The target was a Peptidase S74 domain-containing protein from Streptomycetaceae.

Target sequence: MRIFRRRSRTADRGDPARLRAETRESSGVAPVGPVNGYAVLETVAALPISTWRYLWEPEGVRHLGPMAQDWHAAFGFNQDDTTIPVVDGLGVALVCIQALHRRVEELTAEMDRLRQAASVNTSGAA

Starting minibinder sequence: GIVNVEVTVRFKKGDEPKRARATAPLEVETMDELEDKSRRLASETKHAAFRKEGLNPSEVPIDIEIGPDPEQLAALLAAEAQ

Predicted structure:
């Protein structure tokens, strides 16, 4: 196997001269704000997750996660479809955590309103 | 060089085990390329299988085995050692 030095596409993809206030793509990897987190969460919920092993690795070595091609299709054409940048994967995960936290808060508040309404309907005896 | 890679995708439709396989020659110069192109073949094989069965891949457990022909892998590694 010959050693081949590939030109890093990550450096080219991050060209700051092209990146202005409108650097966000419509592909689903959006700058995270609390409002857009539900869209990212929906995208992650649809993302295929698999396990895999390479037959050239020891039998006990397994991998878990989305495949890079699926990640790229879900989050846009600005990223190379051969890798998932760790910082982007972590960023998406944090956005999803914040969105889930907000959803739990919303559901909790709705349950409290329904519980209080049920108390009123039992004529205050409860 | 060219490495023949076989992908086996295992999943279930209901309780019925299903298996999809694909083999393709992949032109690769490094182990990184072998891994990258093999995962692409695996993703394509997975998507084709789930489209055929009408399944949602995000809700079905998926396990994939990826491997070159063992003889070709040995030859590839021997060429690197030269």
């Amino acid at each position: 196997m010959r050693i081949f030095r590939r030109r890093s596409r990550t450096a080219d993809r991050g060209d700051p001269a092209r990146l202005r206030a409108e650097t966000r793509e419509s592909s689903g990897v959006a700058p995270v704000g609390p409002v857009n987190g539900y869209a990212v969460l929906e995208t992650v919920a649809a993302l295929p997750i698999s396990t895999w092993r390479y037959l050239w690795e020891p039998e006990g070595v397994r991998h878990l996660g989305p495949m890079a091609q699926d990640w790229h299709a879900a989050f846009g054409f600005n990223q190379d479809d051969t890798t998932i940048p760790v910082v982007d994967g972590l960023g998406v995960a944090l956005v999803c955590i914040q969105a889930l936290h907000r959803r739990v808060e919303e559901l909790t508040a709705e349950m409290d309103r329904l519980r209080q309404a049920a108390s009123v309907n039992t004529s205050g005896a409860a | 060089g060219i490495v023949n890679v076989e992908v086996t995708v295992r999943f279930k439709k209901g309780d019925e085990p299903k298996r999809a396989r694909a083999t393709a020659p992949l032109e690769v110069e490094t182990m990184d390329e072998l891994e990258d192109k093999s995962r692409r073949l695996a993703s394509e094989t997975k998507h084709a299988a789930f489209r055929k069965e009408g399944l949602n891949p995000s809700e079905v457990p998926i396990d994939i085995e990826i491997g070159p022909d063992p003889e070709q892998l040995a030859a590839l590694l021997a060429a690197e050692a030269q």

All structures and effects described here came from comparing computer predictions, not from measurements.

## Trial 1: T30V and M31V

The binder mutations T30V and M31V lowered predicted affinity sharply, and the starting design was kept. M31, in the binder's first helix, had rested against target W56, while T30 only grazed target R2. Valine is shorter than methionine and less suited to a helix, but the variant had no reliable modelled placement to confirm either explanation.

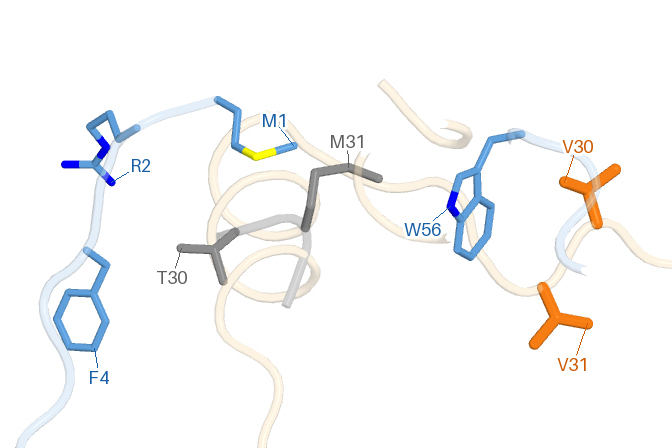
T30V and M31V on the earlier pose, with old side chains gray, new ones orange, and target M1, R2, F4 and W56 blue. In every panel, a dashed line is a polar contact in that particular model; some don't hold up in repeat predictions, and the text doesn't count them.

## Trial 2: E35D and H47F

With E35D and H47F, the binder scored far below the start. Binder E35 had lain against target Y54 and W56, and binder H47 had hydrogen-bonded to target D70. Aspartate has less reach and phenylalanine cannot make that bond, so either might explain why no dependable complex emerged.

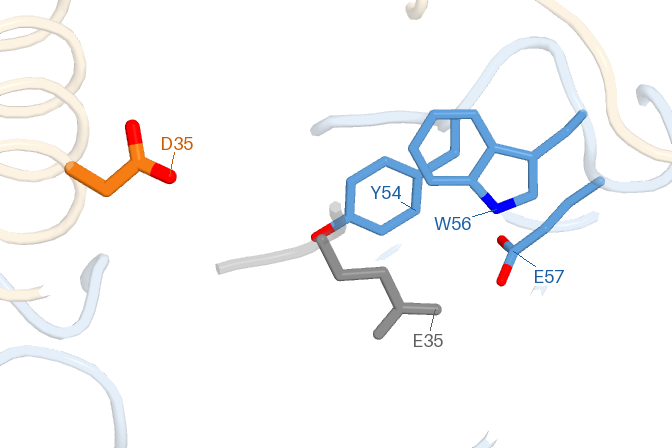
E35D on the earlier pose, beside target Y54, W56 and E57.

## Trial 3: R10E and I66E

The pair R10E and I66E was strongly disfavored by the calculation, which could not place the binder with confidence. Binder R10 had no lasting target contact, whereas I66, in the third strand, touched target W52 and Y54 and paired its backbone with target R53 and L55. A charge among those aromatic rings was the likelier cause.

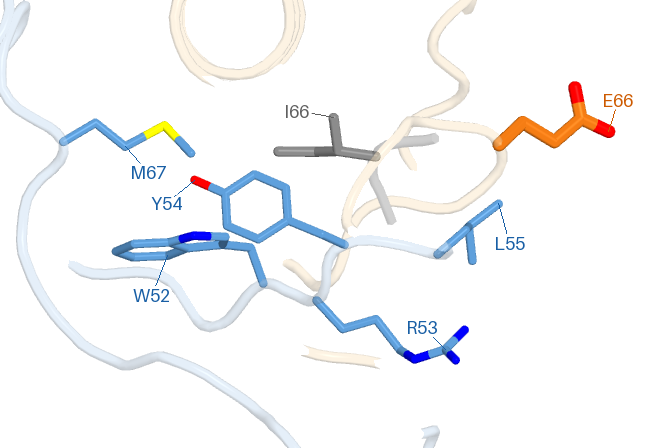
I66E on the earlier pose, near target W52, R53, Y54 and L55.

## Trial 4: M31I and A79Y

M31I and A79Y left predicted affinity essentially unchanged and were not kept. Binder I31 only brushed target W56, position 79 made no stable contact, and binder R39 gained contact with target M67. Close packing by methionine at position 31 therefore seemed dispensable.

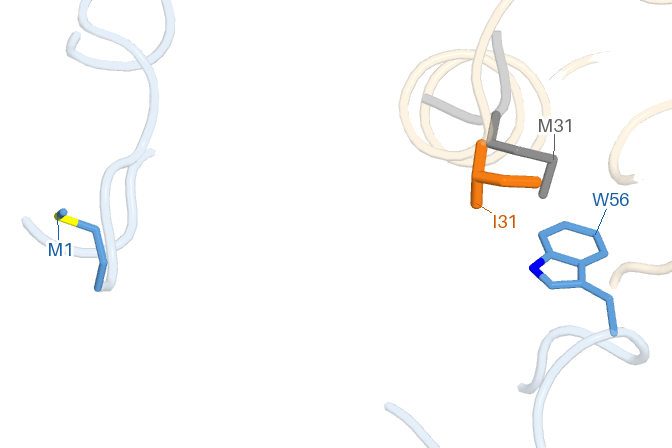
M31I beside target M1 and W56.

## Trial 5: E33F, R39A and I64T

Combining E33F, R39A and I64T made predicted affinity fall steeply and left the binder's placement uncertain. Binder R39 had hydrogen-bonded to target Y54 and the T82 backbone, and binder I64 had nestled against target W52 and M67. E33 had no regular partner, so truncating R39 or making position 64 more polar probably mattered more.

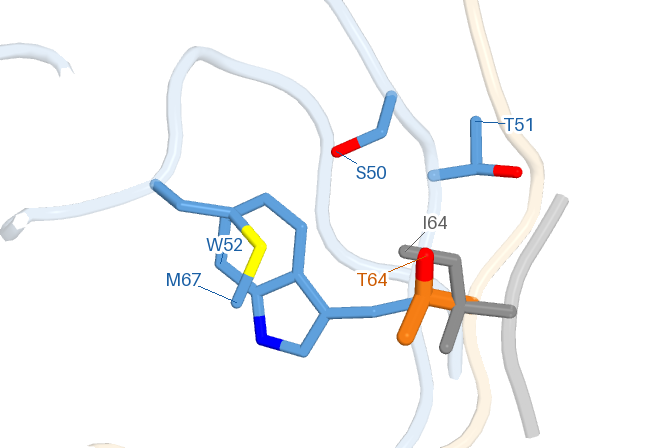
I64T among target S50, T51, W52 and M67.

## Trial 6: E35R and R39Q

With E35R and R39Q, predicted affinity rose greatly, and this variant became the best design so far. Binder R35 still leaned on target Y54, though no longer on W56, and the mutation removed a negative charge close to target E57. Binder Q39 preserved the hydrogen bond to target Y54 and added one to Q69. Relief of repulsion and a better polar fit were both plausible, but their contributions could not be separated.

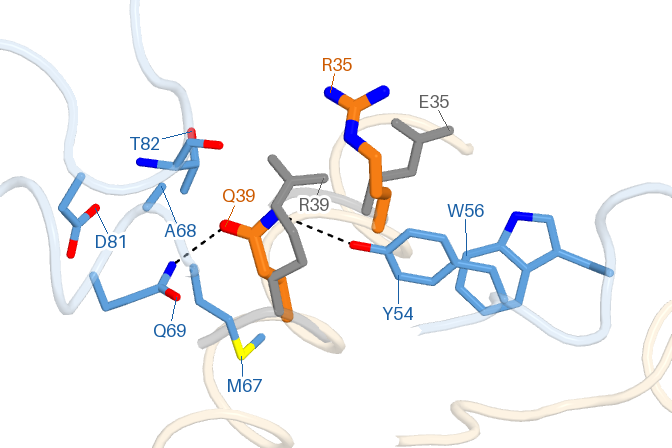
E35R and R39Q with target Y54, W56, Q69 and T82.

## Trial 7: S58D and V60A

The loop mutations S58D and V60A scored below the best design so far. Binder S58 had sat against target A46, whereas D58 only skimmed target A46 and P48. Position 60 remained marginal to the interface. A carboxylate may have been poorly suited to this small nonpolar patch.

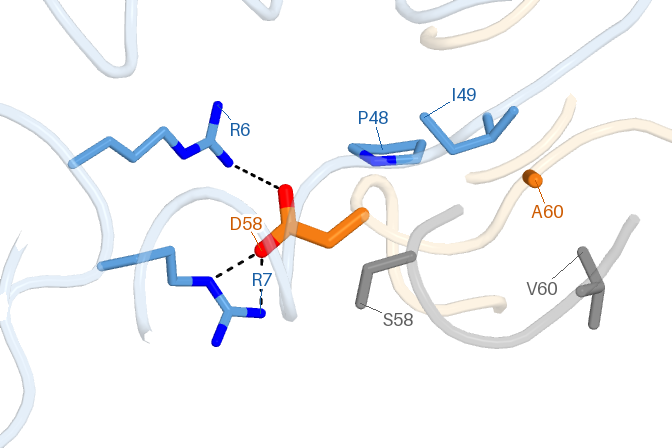
S58D and V60A near target P48 and I49, with the old binder superimposed on the new pose.

## Trial 8: R35L, D36Y and D63L

Predicted affinity was much lower with R35L, D36Y and D63L. Binder L35 touched target Y54 and W56, and binder Y36 stayed against target T82. However, L63 could not reproduce the aspartate's hydrogen bond to target T51 or salt bridge to target R62, and binder Q39 lost its bond to target Q69. Added hydrophobic surface apparently did not repay these polar losses.

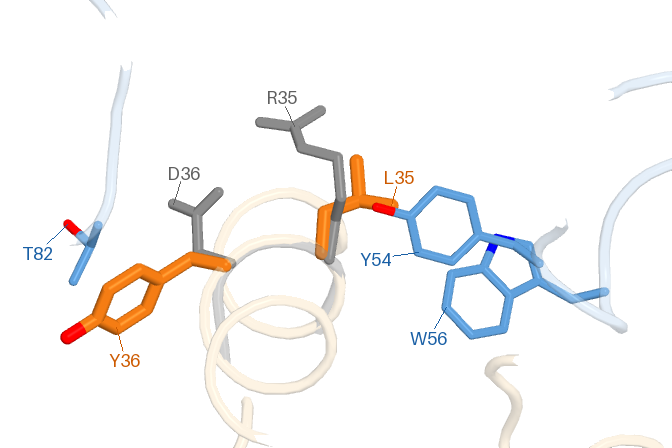
R35L and D36Y near target Y54, W56 and T82, with the old binder superimposed on the new pose.

## Trial 9: I62V and P68A

The calculation disfavored I62V together with P68A. Binder V62 retained backbone pairing with target T51 but lost a further hydrogen bond to it and the contact with target S50, and the binder shifted. Since A68 still met target W56 as proline had, the shorter side chain at position 62 was the stronger suspect.

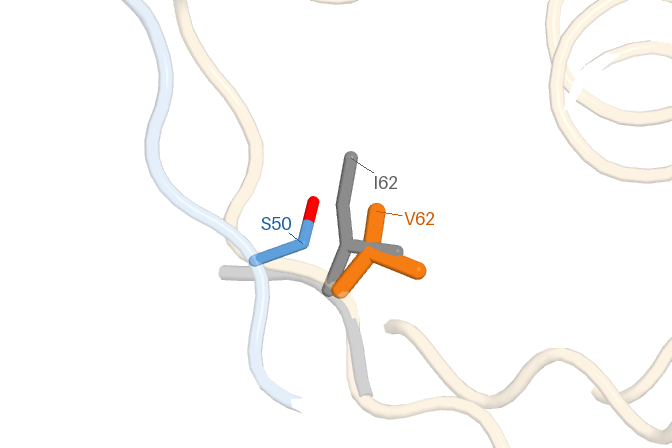
I62V beside target S50, with the old binder superimposed on the new pose.

## Trial 10: F50M, P68A and L77E

A variant carrying F50M, P68A and L77E scored about level with the best design so far and was not adopted. Binder positions 50 and 77 made no lasting contacts, and binder A68 again met target W56. This pointed to I62V as the liability in trial 9, although binder I62 lost its contact with target S50 here without evident cost.

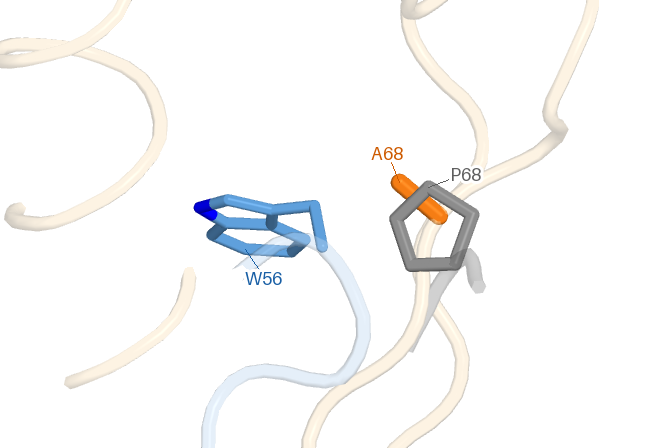
P68A beside target W56.

## Trial 11: S43Q and I64K

S43Q and I64K produced a large fall in predicted affinity. Binder Q43 gained a hydrogen bond to target D70, but binder H47 lost its own, and binder Q39 and R40 lost contacts with target Q69. Binder K64 kept the strand pairing and bonded to target S50, yet brought a charge next to target W52. Burying that charge or disturbing the helix's polar network may have outweighed the new bonds.

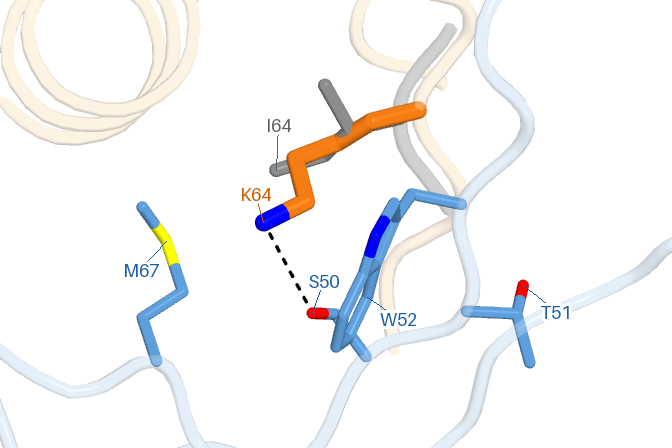
I64K near target S50, W52 and M67, with the old binder superimposed on the new pose.

## Trial 12: D36R, L41T and K46M

Predicted affinity rose with D36R, L41T and K46M, and all were carried forward. Binder R36 hydrogen-bonded to target T82 and reached T83, in an acidic loop that should suit arginine better than aspartate. Binder M46 gave up the lysine's salt bridge with target D70 for nonpolar contact with target P48, while binder S43 picked up a bond to D70. T41 had no steady partner, so the gain more likely came from positions 36 or 46.

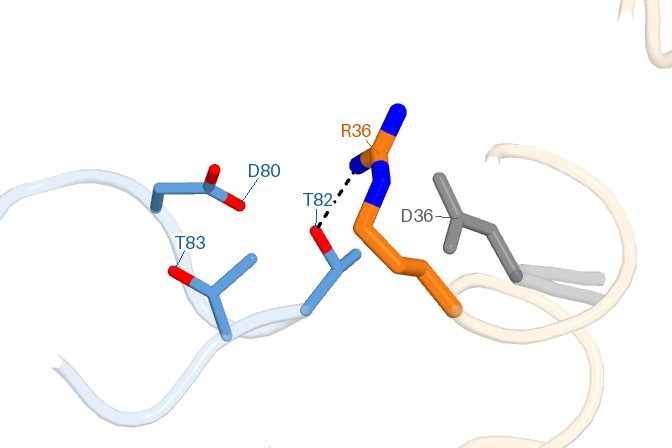
D36R beside target D80, T82 and T83.

## Trial 13: R40N, A42T and I66G

Together, R40N, A42T and I66G scored far below the best design so far. Binder G66 maintained the backbone pairing but had no side chain to lay against target W52, Y54 and W56. The binder moved, and its M31 and L34 came away from W56. Binder N40 also lacked the arginine's salt bridge to target D81, while T42 stayed against target M67. Both the lost aromatic contacts and the lost charge pair could have contributed.

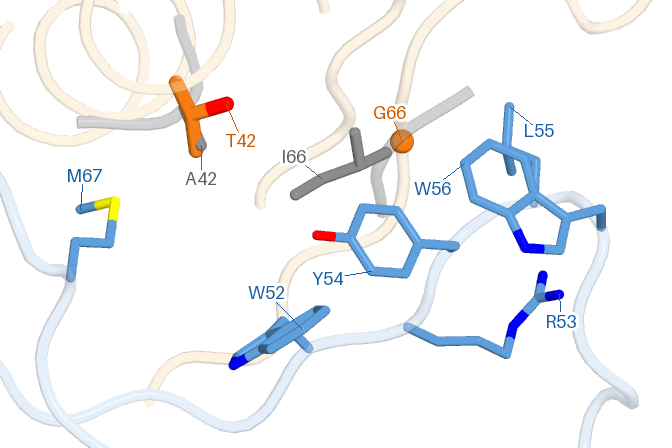
I66G and A42T with target W52, Y54, W56 and M67.

## Trial 14: R36A and E65I

With R36A and E65I, predicted affinity was lower. Binder A36 still touched target T82 but neither hydrogen-bonded to it nor reached T83, and binder R35 lost a backbone bond to target Y54. Position 65 lay against target L55 either way, which suggested that removing the arginine was the costlier change.

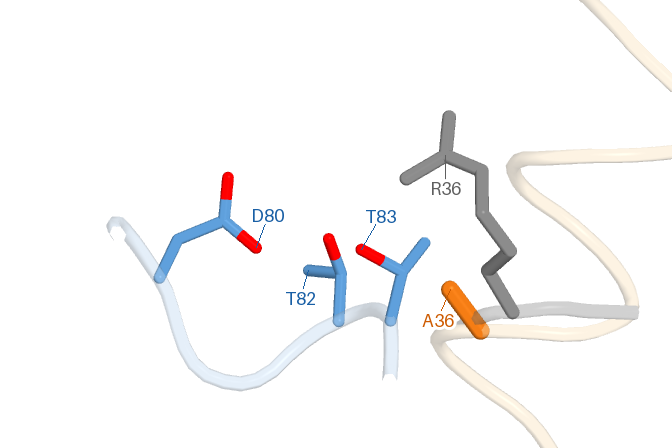
R36A beside target D80, T82 and T83.

## Trial 15: L26V and P68A

L26V with P68A was favored by the calculation and became the best design so far. Binder position 26 had no persistent target contact, and position 68 remained against target W56, so the contacts did not explain the gain. P68A had brought no improvement in earlier combinations, hinting at a role for L26V or the changed background.

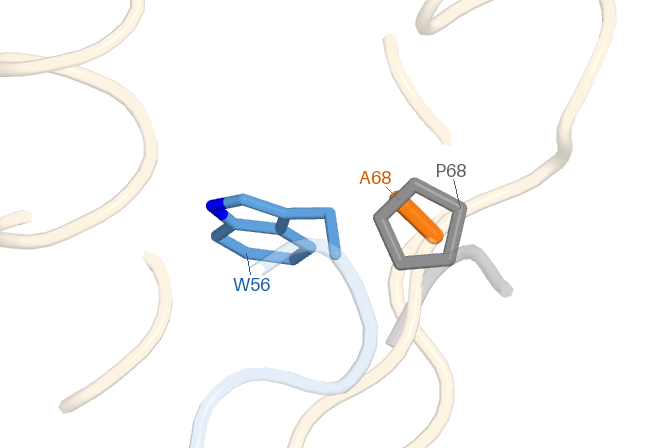
P68A next to target W56.

## Trial 16: H47K and A68Y

Predicted affinity fell heavily with H47K and A68Y. Binder K47 formed a salt bridge with target D70 in place of the histidine's hydrogen bond and packing. Binder Y68 touched target W56, but binder I66 and L73 no longer did. The bulky tyrosine may have crowded out its neighbours, although losing histidine could also have mattered.

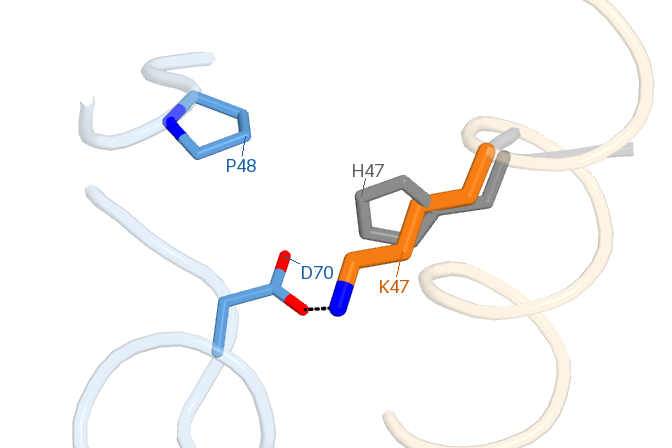
H47K near target P48 and D70.

## Trial 17: R36N and S58R

The variant with R36N and S58R scored below the best design so far. Binder N36 touched target T82 without hydrogen-bonding to it, while binder R58 preserved the contact with target A46. As with alanine in trial 14, position 36 seemed to miss the reach or charge of arginine.

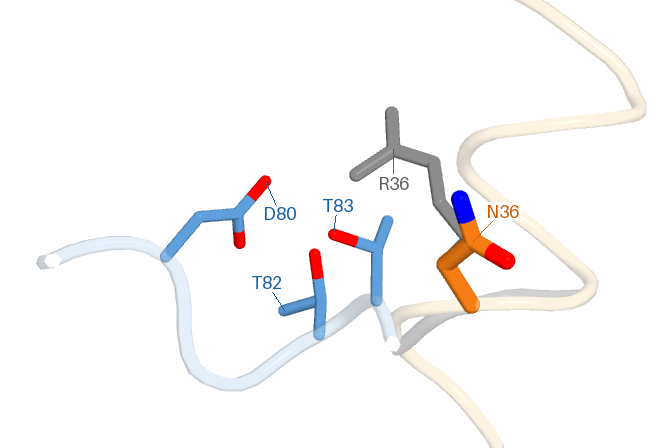
R36N beside target D80, T82 and T83.

## What the target wants from a binder

The best design overall came from trial 15. It carried L26V, E35R, D36R, R39Q, L41T, K46M and P68A, and its predicted affinity was far higher than that of the start.

Final sequence: GIVNVEVTVRFKKGDEPKRARATAPVEVETMDELRRKSQRTASETMHAAFRKEGLNPSEVPIDIEIGADPEQLAALLAAEAQ

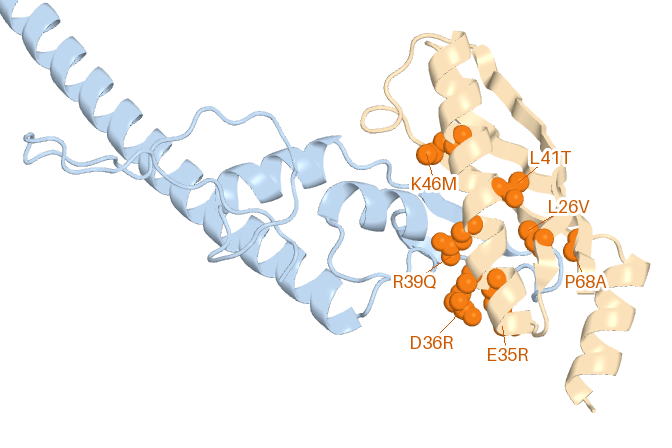
The final complex, with the target pale blue, the binder pale orange and side chains that differ from the start as orange spheres.

The predictions favored a binder whose strand, at positions 62 to 66, paired with the backbone of target T51, R53 and L55. Pairing alone was not enough: the best design had isoleucines at 62, 64 and 66 covering target S50, W52, Y54 and W56, and an aspartate at 63 bonding to target T51 and R62. Nonpolar binder residues at 31, 34 and 73 also surrounded target W56, along with a compact residue at 68.

Along the binder's first helix, the favored combination placed R35 near target E57, and R36 and R40 at the target loop containing D81 and T82. Binder Q39 hydrogen-bonded to target Y54 and the target's A68 backbone, binder S43 and H47 bonded to target D70, and binder M46 covered target P48.

The predictions disfavored variants that shortened the strand's isoleucines or made them polar or charged, replaced D63 or H47, removed arginine from 36 or 40, or put a large ring at 68. Because every trial combined mutations, these preferences for individual positions remained inferences.